Designing an antibody Fv against a Spirochaetales LIM zinc-binding domain-containing protein

The starting design is an antibody Fv that meets its target, a LIM zinc-binding domain-containing protein from Spirochaetales, mainly through its heavy-chain loops. All structures and binding effects here come from computation, not experiment.

Target sequence: MKTLVCDVCKRPIQSPLKDRNYFHIEHRDLCEPCKDQLDMSLKPVMRAKHPFNYEWYQRLVMDSIEKAVSKGRF

Starting design: VH: QVQLVQSGAEVKKPGASVKVSCKASGYKFEWYIINWMRQAPGQGLEWMGWIYPKFGDTKYADKFQGRVTFTLDTSISTAYMELSRLRSDDTAVYYCARHDYLNNTGLDYWGQGTLVTVSS VL: DVVMTQSPLSLPVTLGQPASISCRSSQSVVSDDGYTSLHWYLQKPGQSPQLLIYKVSNRSSGVPDRFSGSGSGTDFTLKISRVEAEDVGVYYCMQQSFSPSTFGQGTKLEIK

Computed backbone of the complex, before any changes:
């Protein structure tokens, strides 16, 4: 039986249900606590007043996730 | 099963307000943005704006700024759209839809729509 | 605002034949690396829209592989390799790269 593991904190995700107890993005899976940390880190970007460029925002999000994967936390 | 269930059809007079609800189930409500669209009879889709349930942030299309308000009741996983000072050209079917904005997957689940008729 | 222009607006098709729908944007909304907020929806008669294709070419869950999307820059195409009766409805392209998000005017696909 495959065990799903959070790519950031490396902890197993019990009884994985996509969109309920883990978040899938690109090639990464985030548990709820790590997804919450990502959301908190992105809050200032979401609130900044500047022209929206969705492709720039997506690159920033994935760069943040990859750094967190390397460090084991956000 | 992700599902968005909207409130029922409404008939309003010009100058009134309408509040449409959108109840979400089957997913973690705060992880996804809710977009609002409308579709006038026989016409195409028009984007009205979005609300982010986790923080309550909103964006309104300029056309609706000052007349539309998006709100939430996170305890029941429900989003609301209120449109004020209604005109006959606000007659439309109003939709809510879920947006996984971090994955940029478009509007992957839509409510069934709410017909709002504005007539004298 | 980014204007999305679809052609044709009306598309009668013989059952089993291919169909192709064009969508053009008034400015570039796409990069070649696949981070492009160009999506396609089908609204079947009497139903709400449903997502078919996201980010130009990715099929949404449950969408048959006879549907495909392509394009770059300002020109995008939705193709149906063999039209079936269940494919009847209005097809919309949408961009979300720039605020406000905007839809094309729709292409009505009918079986002739």
């Amino acid at each position: 039986m495959k065990t799903l593991v959070c790519d950031v904190c490396k902890r197993p995700i019990q009884s994985p249900l996509k969109d309920r107890n883990y978040f899938h993005i690109e090639h990464r899976d985030l548990c709820e606590p790590c997804k919450d940390q990502l959301d908190m880190s992105l809050k200032p970007v979401m609130r900044a007043k500047h022209p929206f460029n969705y492709e720039w925002y997506q690159r920033l999000v994935m760069d943040s996730i990859e750094k967190a994967v390397s460090k084991g936390r956000f | 099963q992700v599902q968005l269930v909207q409130s029922g059809a409404e008939v309003k007079k010009p100058g009134a307000s309408v509040k449409v609800s959108c109840k979400a189930s089957g997913y973690k409500f705060e992880w996804y943005i809710i977009n609002w669209m409308r579709q006038a009879p026989g016409q195409g889709l028009e984007w009205m704006g979005w609300i982010y349930p986790k923080f309550g942030d909103t964006k309104y299309a300029d056309k609706f700024q000052g007349r539309v308000t998006f709100t939430l009741d996170t305890s029941i996983s429900t989003a609301y759209m209120e449109l004020s000072r209604l005109r006959s050209d606000d007659t439309a079917v109003y939709y809510c839809a879920r947006h996984d904005y971090l994955n940029n997957t478009g509007l992957d689940y839509w409510g069934q729509g709410t017909l709002v008729t504005v007539s004298s | 605002d980014v204007v999305m222009t679809q052609s044709p607006l009306s598309l009668p098709v013989t059952l089993g034949q291919p169909a192709s729908i064009s969508c053009r944007s008034s400015q570039s909304v796409v990069s070649d690396d696949g981070y492009t907020s160009l999506h396609w929806y089908l609204q079947k008669p009497g139903q709400s829209p449903q997502l078919l294709i996201y980010k130009v070419s990715n099929r949404s869950s449950g969408v048959p592989d006879r549907f495909s999307g392509s394009g770059s820059g300002t020109d995008f195409t939705l193709k149906i390799s063999r039209v079936e009766a269940e494919d009847v409805g209005v097809y919309y392209c949408m961009q979300q790269s720039f605020s406000p998000s905007t839809f094309g005017q729709g292409t009505k696909l009918e079986i002739k």

Binder residues carry H: (heavy) or L: (light), target residues have no prefix, and numbering is sequential along each chain. CDR-H1 lies against D19, F23 and E32, CDR-H2 follows the stretch from D36 to R47, and CDR-H3 reaches from the strand around F23 to the helix bearing Y54 and Q58. The light chain also touches that helix.

1. What happens with H:Y101G in CDR-H3? Result: Predicted binding is weaker than for the starting design, which remains the running best. The tyrosine rests against Y54 and Y57 and hydrogen-bonds to Y57, whereas glycine only grazes Y54. This aromatic patch probably needs a sizeable side chain to cover it.

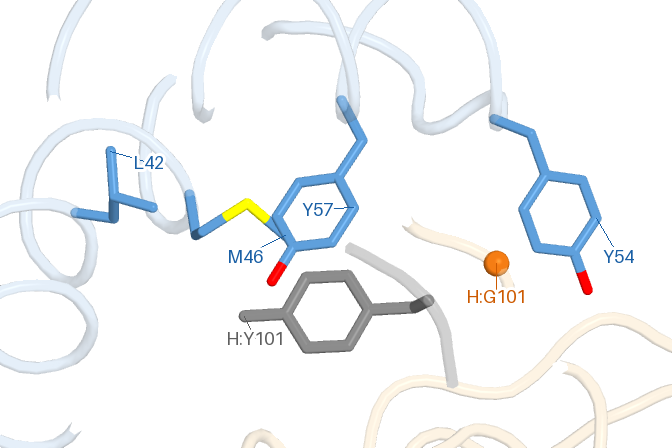
H:Y101G beside target Y54 and Y57, with the old side chain gray, the new one orange and target residues blue. Each close-up shows one of several predicted models, with close polar atoms joined by dashes; some don't hold up in repeat predictions, and the text doesn't count them.

2. How does L:S37V in CDR-L1 fare? Result: Predicted binding is about the same, and the mutation is not kept. Serine scarcely reaches Y54, while valine leans against E55. A small nonpolar group presumably gains little beside a charged residue.

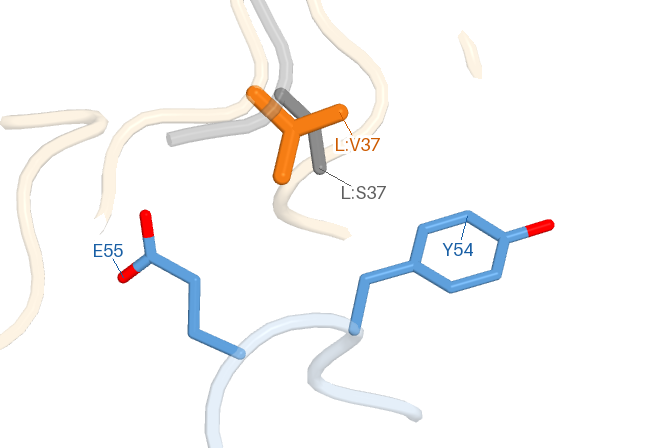
L:S37V with target Y54 and E55.

3. What does H:F55E do in CDR-H2? Result: It is predicted to weaken binding, so phenylalanine stays. The ring lies against D39, M40 and K43, while glutamate forms salt bridges with K43 and R47. Pairing charges apparently cannot repay the lost nonpolar contact.

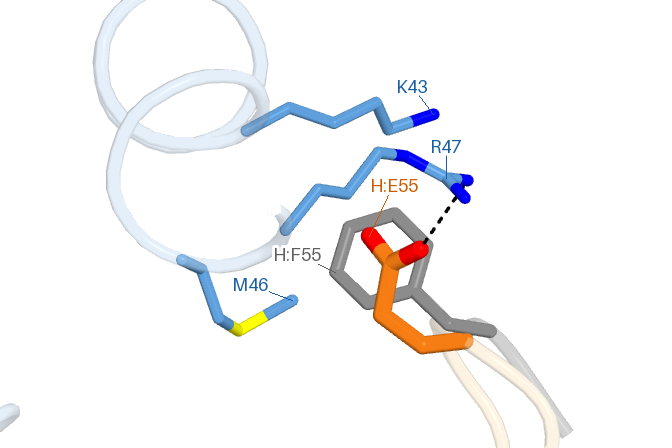
H:F55E near target K43, M46 and R47, with the old binder laid onto the new pose.

4. What comes of H:K54F + L:D33T? Result: Predicted binding is stronger, and this variant becomes the running best. In CDR-H2, lysine's salt bridges to D36 and D39 give way to a ring resting on D39 and M40. In CDR-L1, aspartate has no steady contact, but threonine touches and hydrogen-bonds to E55. Added nonpolar contact and removal of a negative charge near E55 could both help, though neither mutation is tested alone.

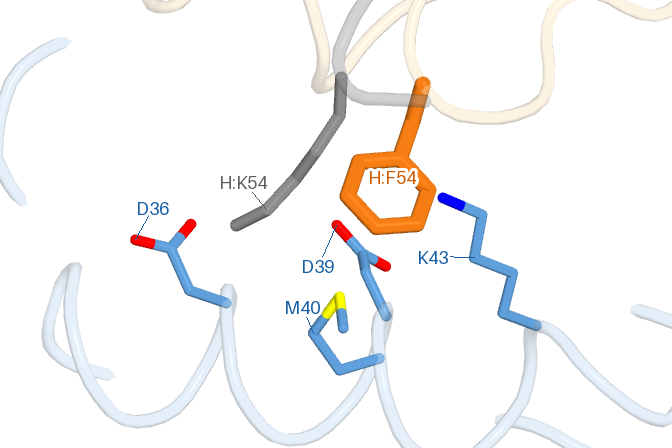
H:K54F among target D36, D39, M40 and K43.

5. What is the effect of H:Y27N in CDR-H1? Result: Predicted binding is far weaker, and tyrosine stays. Its ring sits against D19, but the variant cannot be placed reliably on the target, so the contacts offer no firm explanation.

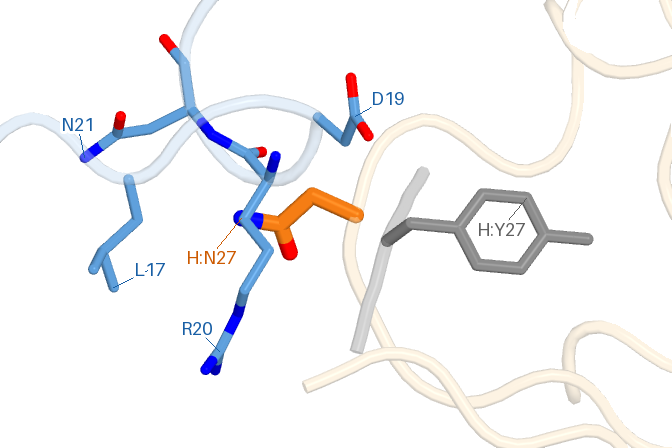
H:Y27N near target D19 and R20, with the variant laid onto the earlier design's pose.

6. How does L:S31R in CDR-L1 compare? Result: It is predicted to strengthen binding and joins the running best. Serine's hydrogen bond to E55 becomes a salt bridge, with arginine also lying against the glutamate. Complementary charge is the likely reason, perhaps aided by a new hydrogen bond from H:W50 to Y54.

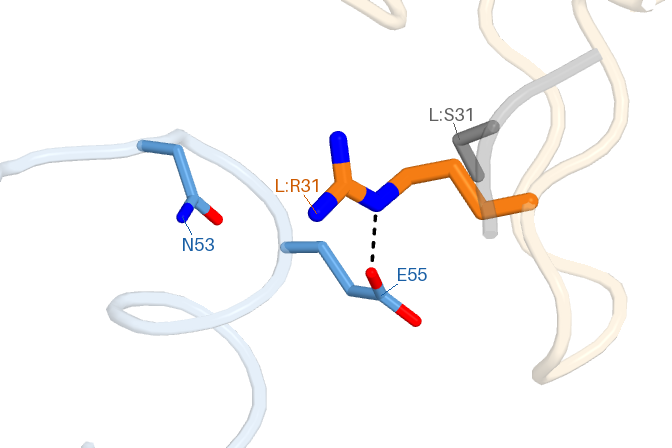
L:S31R beside target N53 and E55.

7. What follows from H:Y52F in CDR-H2? Result: Predicted binding hardly changes, and the running best stands. Either ring contacts Y57, and phenylalanine also reaches target F52. The hydroxyl makes no hydrogen bond to the target in this background, which may make it dispensable.

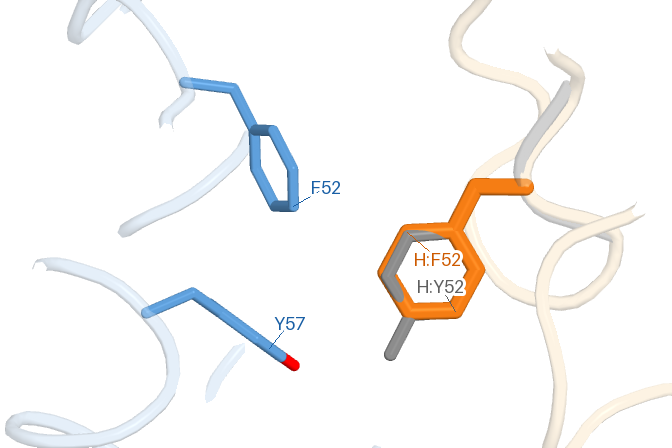
H:Y52F with target F52 and Y57.

8. What about H:D57E + L:Y35E? Result: The pair is predicted to weaken binding and is dropped. In CDR-H2, aspartate only brushes M46, and glutamate finds no steady partner. In CDR-L1, tyrosine's contact with E55 gives way to faint contacts with Y54 and Q58. H:W50 and H:H99 also lose hydrogen bonds to Y54. Repulsion between L:E35 and target E55 is plausible, but the mutations' effects cannot be separated.

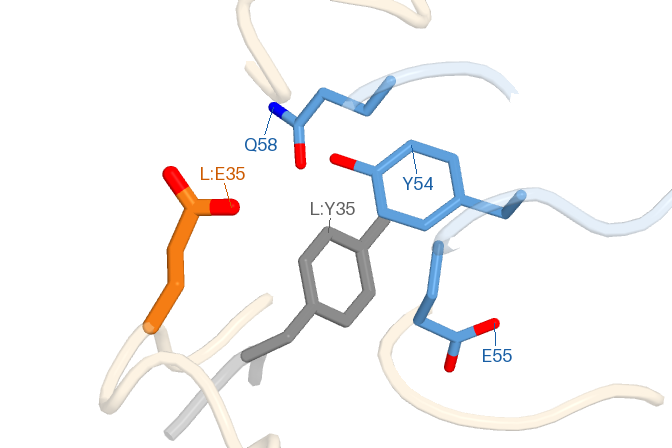
L:Y35E near target Y54, E55 and Q58.

9. What does H:Y32F do in CDR-H1? Result: Predicted binding is stronger, so the mutation enters the running best. Phenylalanine keeps the ring against D19 and F23 but gives up the hydrogen bond to D19. Its neighbour H:W31 gains contact with R20 and a hydrogen bond to D36, suggesting that the loop settles better without the hydroxyl.

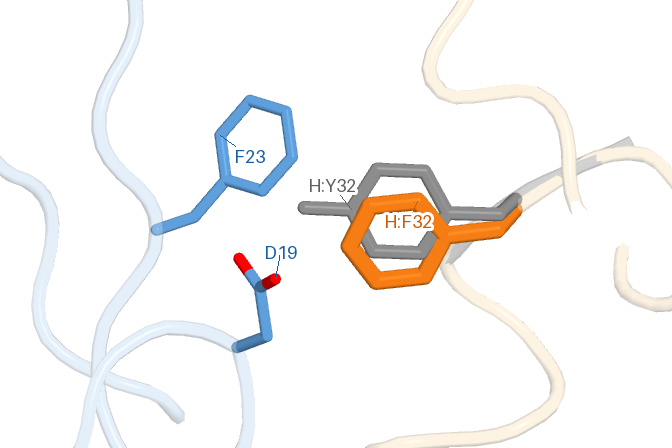
H:Y32F beside target D19 and F23.

10. How does H:K28W fare in the same loop? Result: It is predicted to weaken binding greatly, and lysine stays. Tryptophan preserves the backbone hydrogen bond with D19 and still touches E32, but loses the E32 salt bridge and the contact with R20. Bulk appears to be a poor substitute for positive charge here.

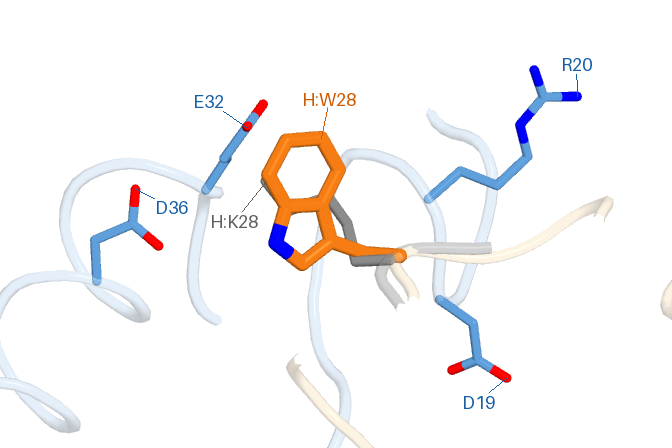
H:K28W with target D19, R20, E32 and D36.

11. What happens with H:W31Y, also in CDR-H1? Result: Predicted binding is weaker, so the variant is set aside. Tryptophan spans D19, R20, Y22, F23, E32 and K35 and hydrogen-bonds to D36. Tyrosine reaches only F23 and K35, its smaller ring seemingly unable to cover so broad a surface.

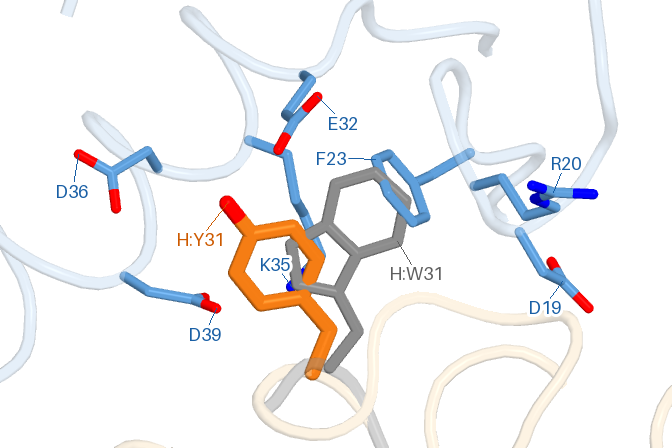
H:W31Y among target D19, R20, F23, E32, K35 and D36.

12. What is the effect of H:W50V in CDR-H2? Result: Predicted binding stays about level, and the mutation is not adopted. Tryptophan touches F52 and hydrogen-bonds to Y54, while valine merely skims Y54. H:I33 gains contact with Y54, which may offset the loss.

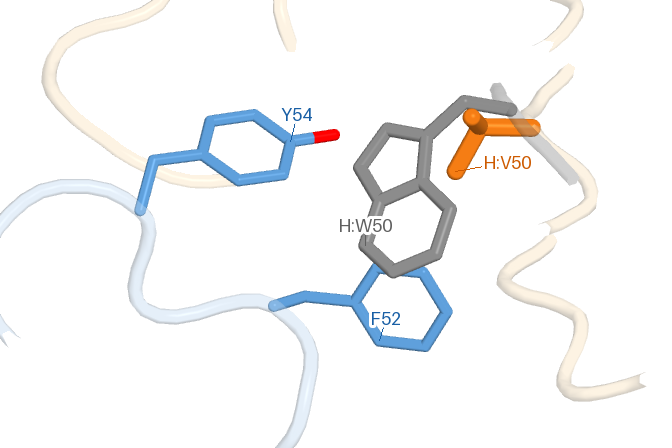
H:W50V near target F52 and Y54.

13. What comes of H:L102N + H:N103E in CDR-H3? Result: Predicted binding is much weaker, and neither mutation is kept. Leucine nestles among F23, I25, Q58 and V61, whereas its replacement retains only I25. Next door, glutamate loses asparagine's hydrogen bond to the backbone of target H24, and L:T33 and L:Y35 let go of E55. Lost hydrophobic contact probably contributes, though this variant cannot apportion the cost.

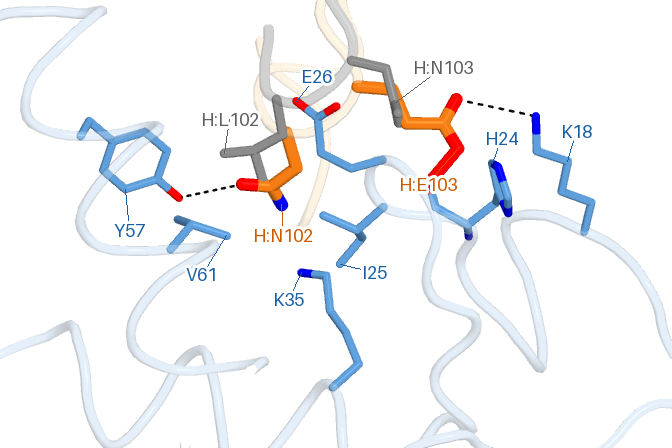
H:L102N + H:N103E with target H24, I25, E26 and V61.

14. How does H:Y27N behave in the current running best? Result: Again it is predicted to weaken binding sharply and is discarded. In place of tyrosine's packing against D19, asparagine hydrogen-bonds to E32 and the backbones of D19 and R20. However, the pose shifts, and H:K28 loses its backbone bond to D19 and its packing against R20 and E32. The tyrosine may serve to hold CDR-H1 in position.

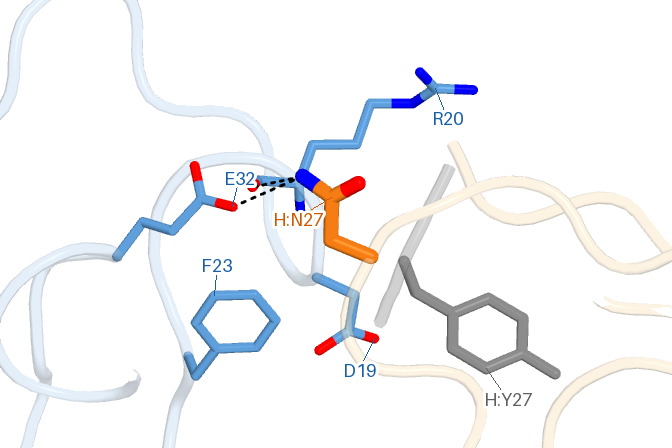
H:Y27N near target D19, R20, F23 and E32, with the old binder laid onto the new pose.

15. What follows from L:Y35S in CDR-L1? Result: Predicted binding is essentially unchanged, and tyrosine stays. Serine gives up the contact with E55 and only grazes Y54. The ring thus seems optional, hinting that variant 8 suffers from its added charge or from H:D57E.

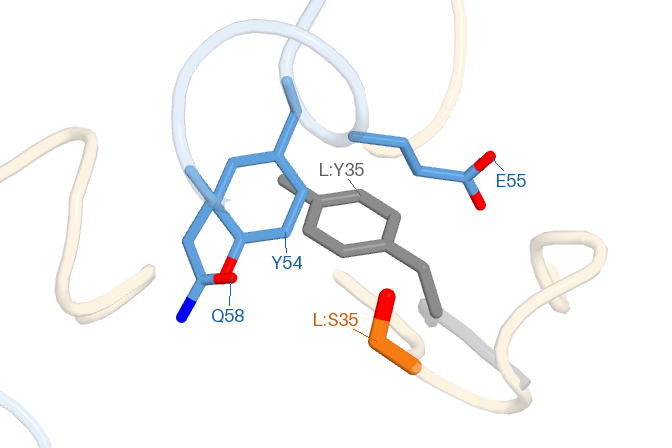
L:Y35S beside target Y54, E55 and Q58.

16. What does H:L102Q do in CDR-H3? Result: Predicted binding is far weaker, so leucine remains. Glutamine hydrogen-bonds to K35, D39 and Y57 and still touches V61, but abandons F23, I25 and Q58. H:W31 also loses D19, R20 and Y22. As variant 13 suggests, a polar amide seems ill suited to replace leucine in this largely hydrophobic site.

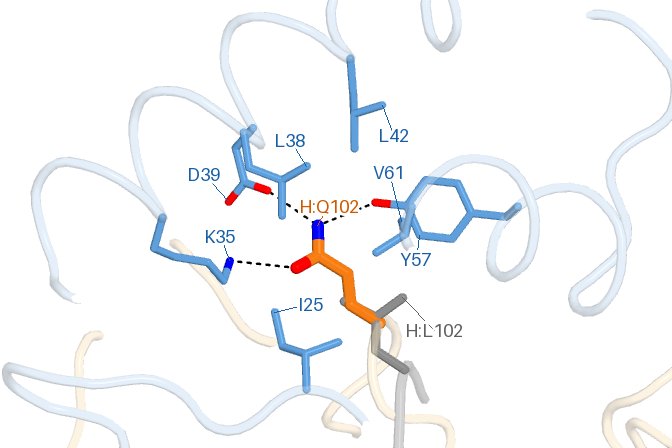
H:L102Q among target I25, K35, D39, Y57 and V61.

The best design overall is variant 9, which carries H:Y32F + H:K54F + L:S31R + L:D33T. Its predicted binding is far stronger than the starting design's, and its interface is modelled with confidence.

Final design: VH: QVQLVQSGAEVKKPGASVKVSCKASGYKFEWFIINWMRQAPGQGLEWMGWIYPFFGDTKYADKFQGRVTFTLDTSISTAYMELSRLRSDDTAVYYCARHDYLNNTGLDYWGQGTLVTVSS VL: DVVMTQSPLSLPVTLGQPASISCRSSQSVVRDTGYTSLHWYLQKPGQSPQLLIYKVSNRSSGVPDRFSGSGSGTDFTLKISRVEAEDVGVYYCMQQSFSPSTFGQGTKLEIK

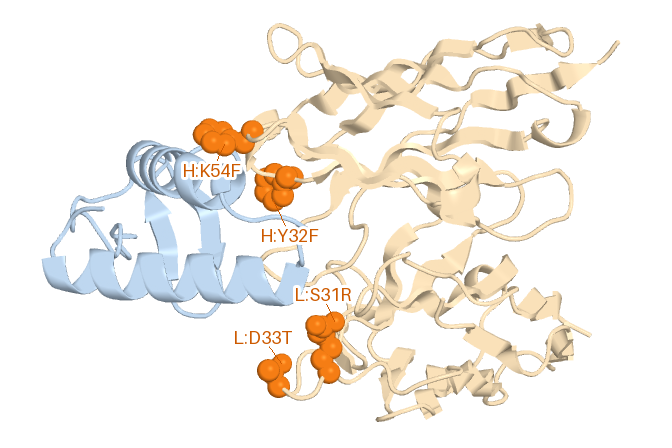
The whole final complex, with the target pale blue, the binder pale orange and side chains that differ from the start as orange spheres.

Against this target, the predictions favor a hydrophobic and aromatic core: leucine at H:102 against F23, I25 and V61, tyrosine at H:101 over Y54 and Y57, and tryptophan at H:31 with phenylalanine at H:32 around F23. They also favor tyrosine at H:27 beside D19 and phenylalanine at H:55 along the helix bearing K43. Around this core, they prefer positive charges facing the target's glutamates, with lysine at H:28 for E32 and arginine at L:31 for E55. Phenylalanine at H:54 and threonine at L:33 are supported only as a pair.

H:50, H:52, L:35 and L:37 each tolerate the uncharged replacement tried. The predictions disfavor shrinking H:31 or H:101, replacing the H:28 lysine with a neutral ring, and possibly placing an acid near E55. They also argue against trading the packing at H:27, H:55 or H:102 for amide or acidic side chains, even when these make new hydrogen bonds or salt bridges.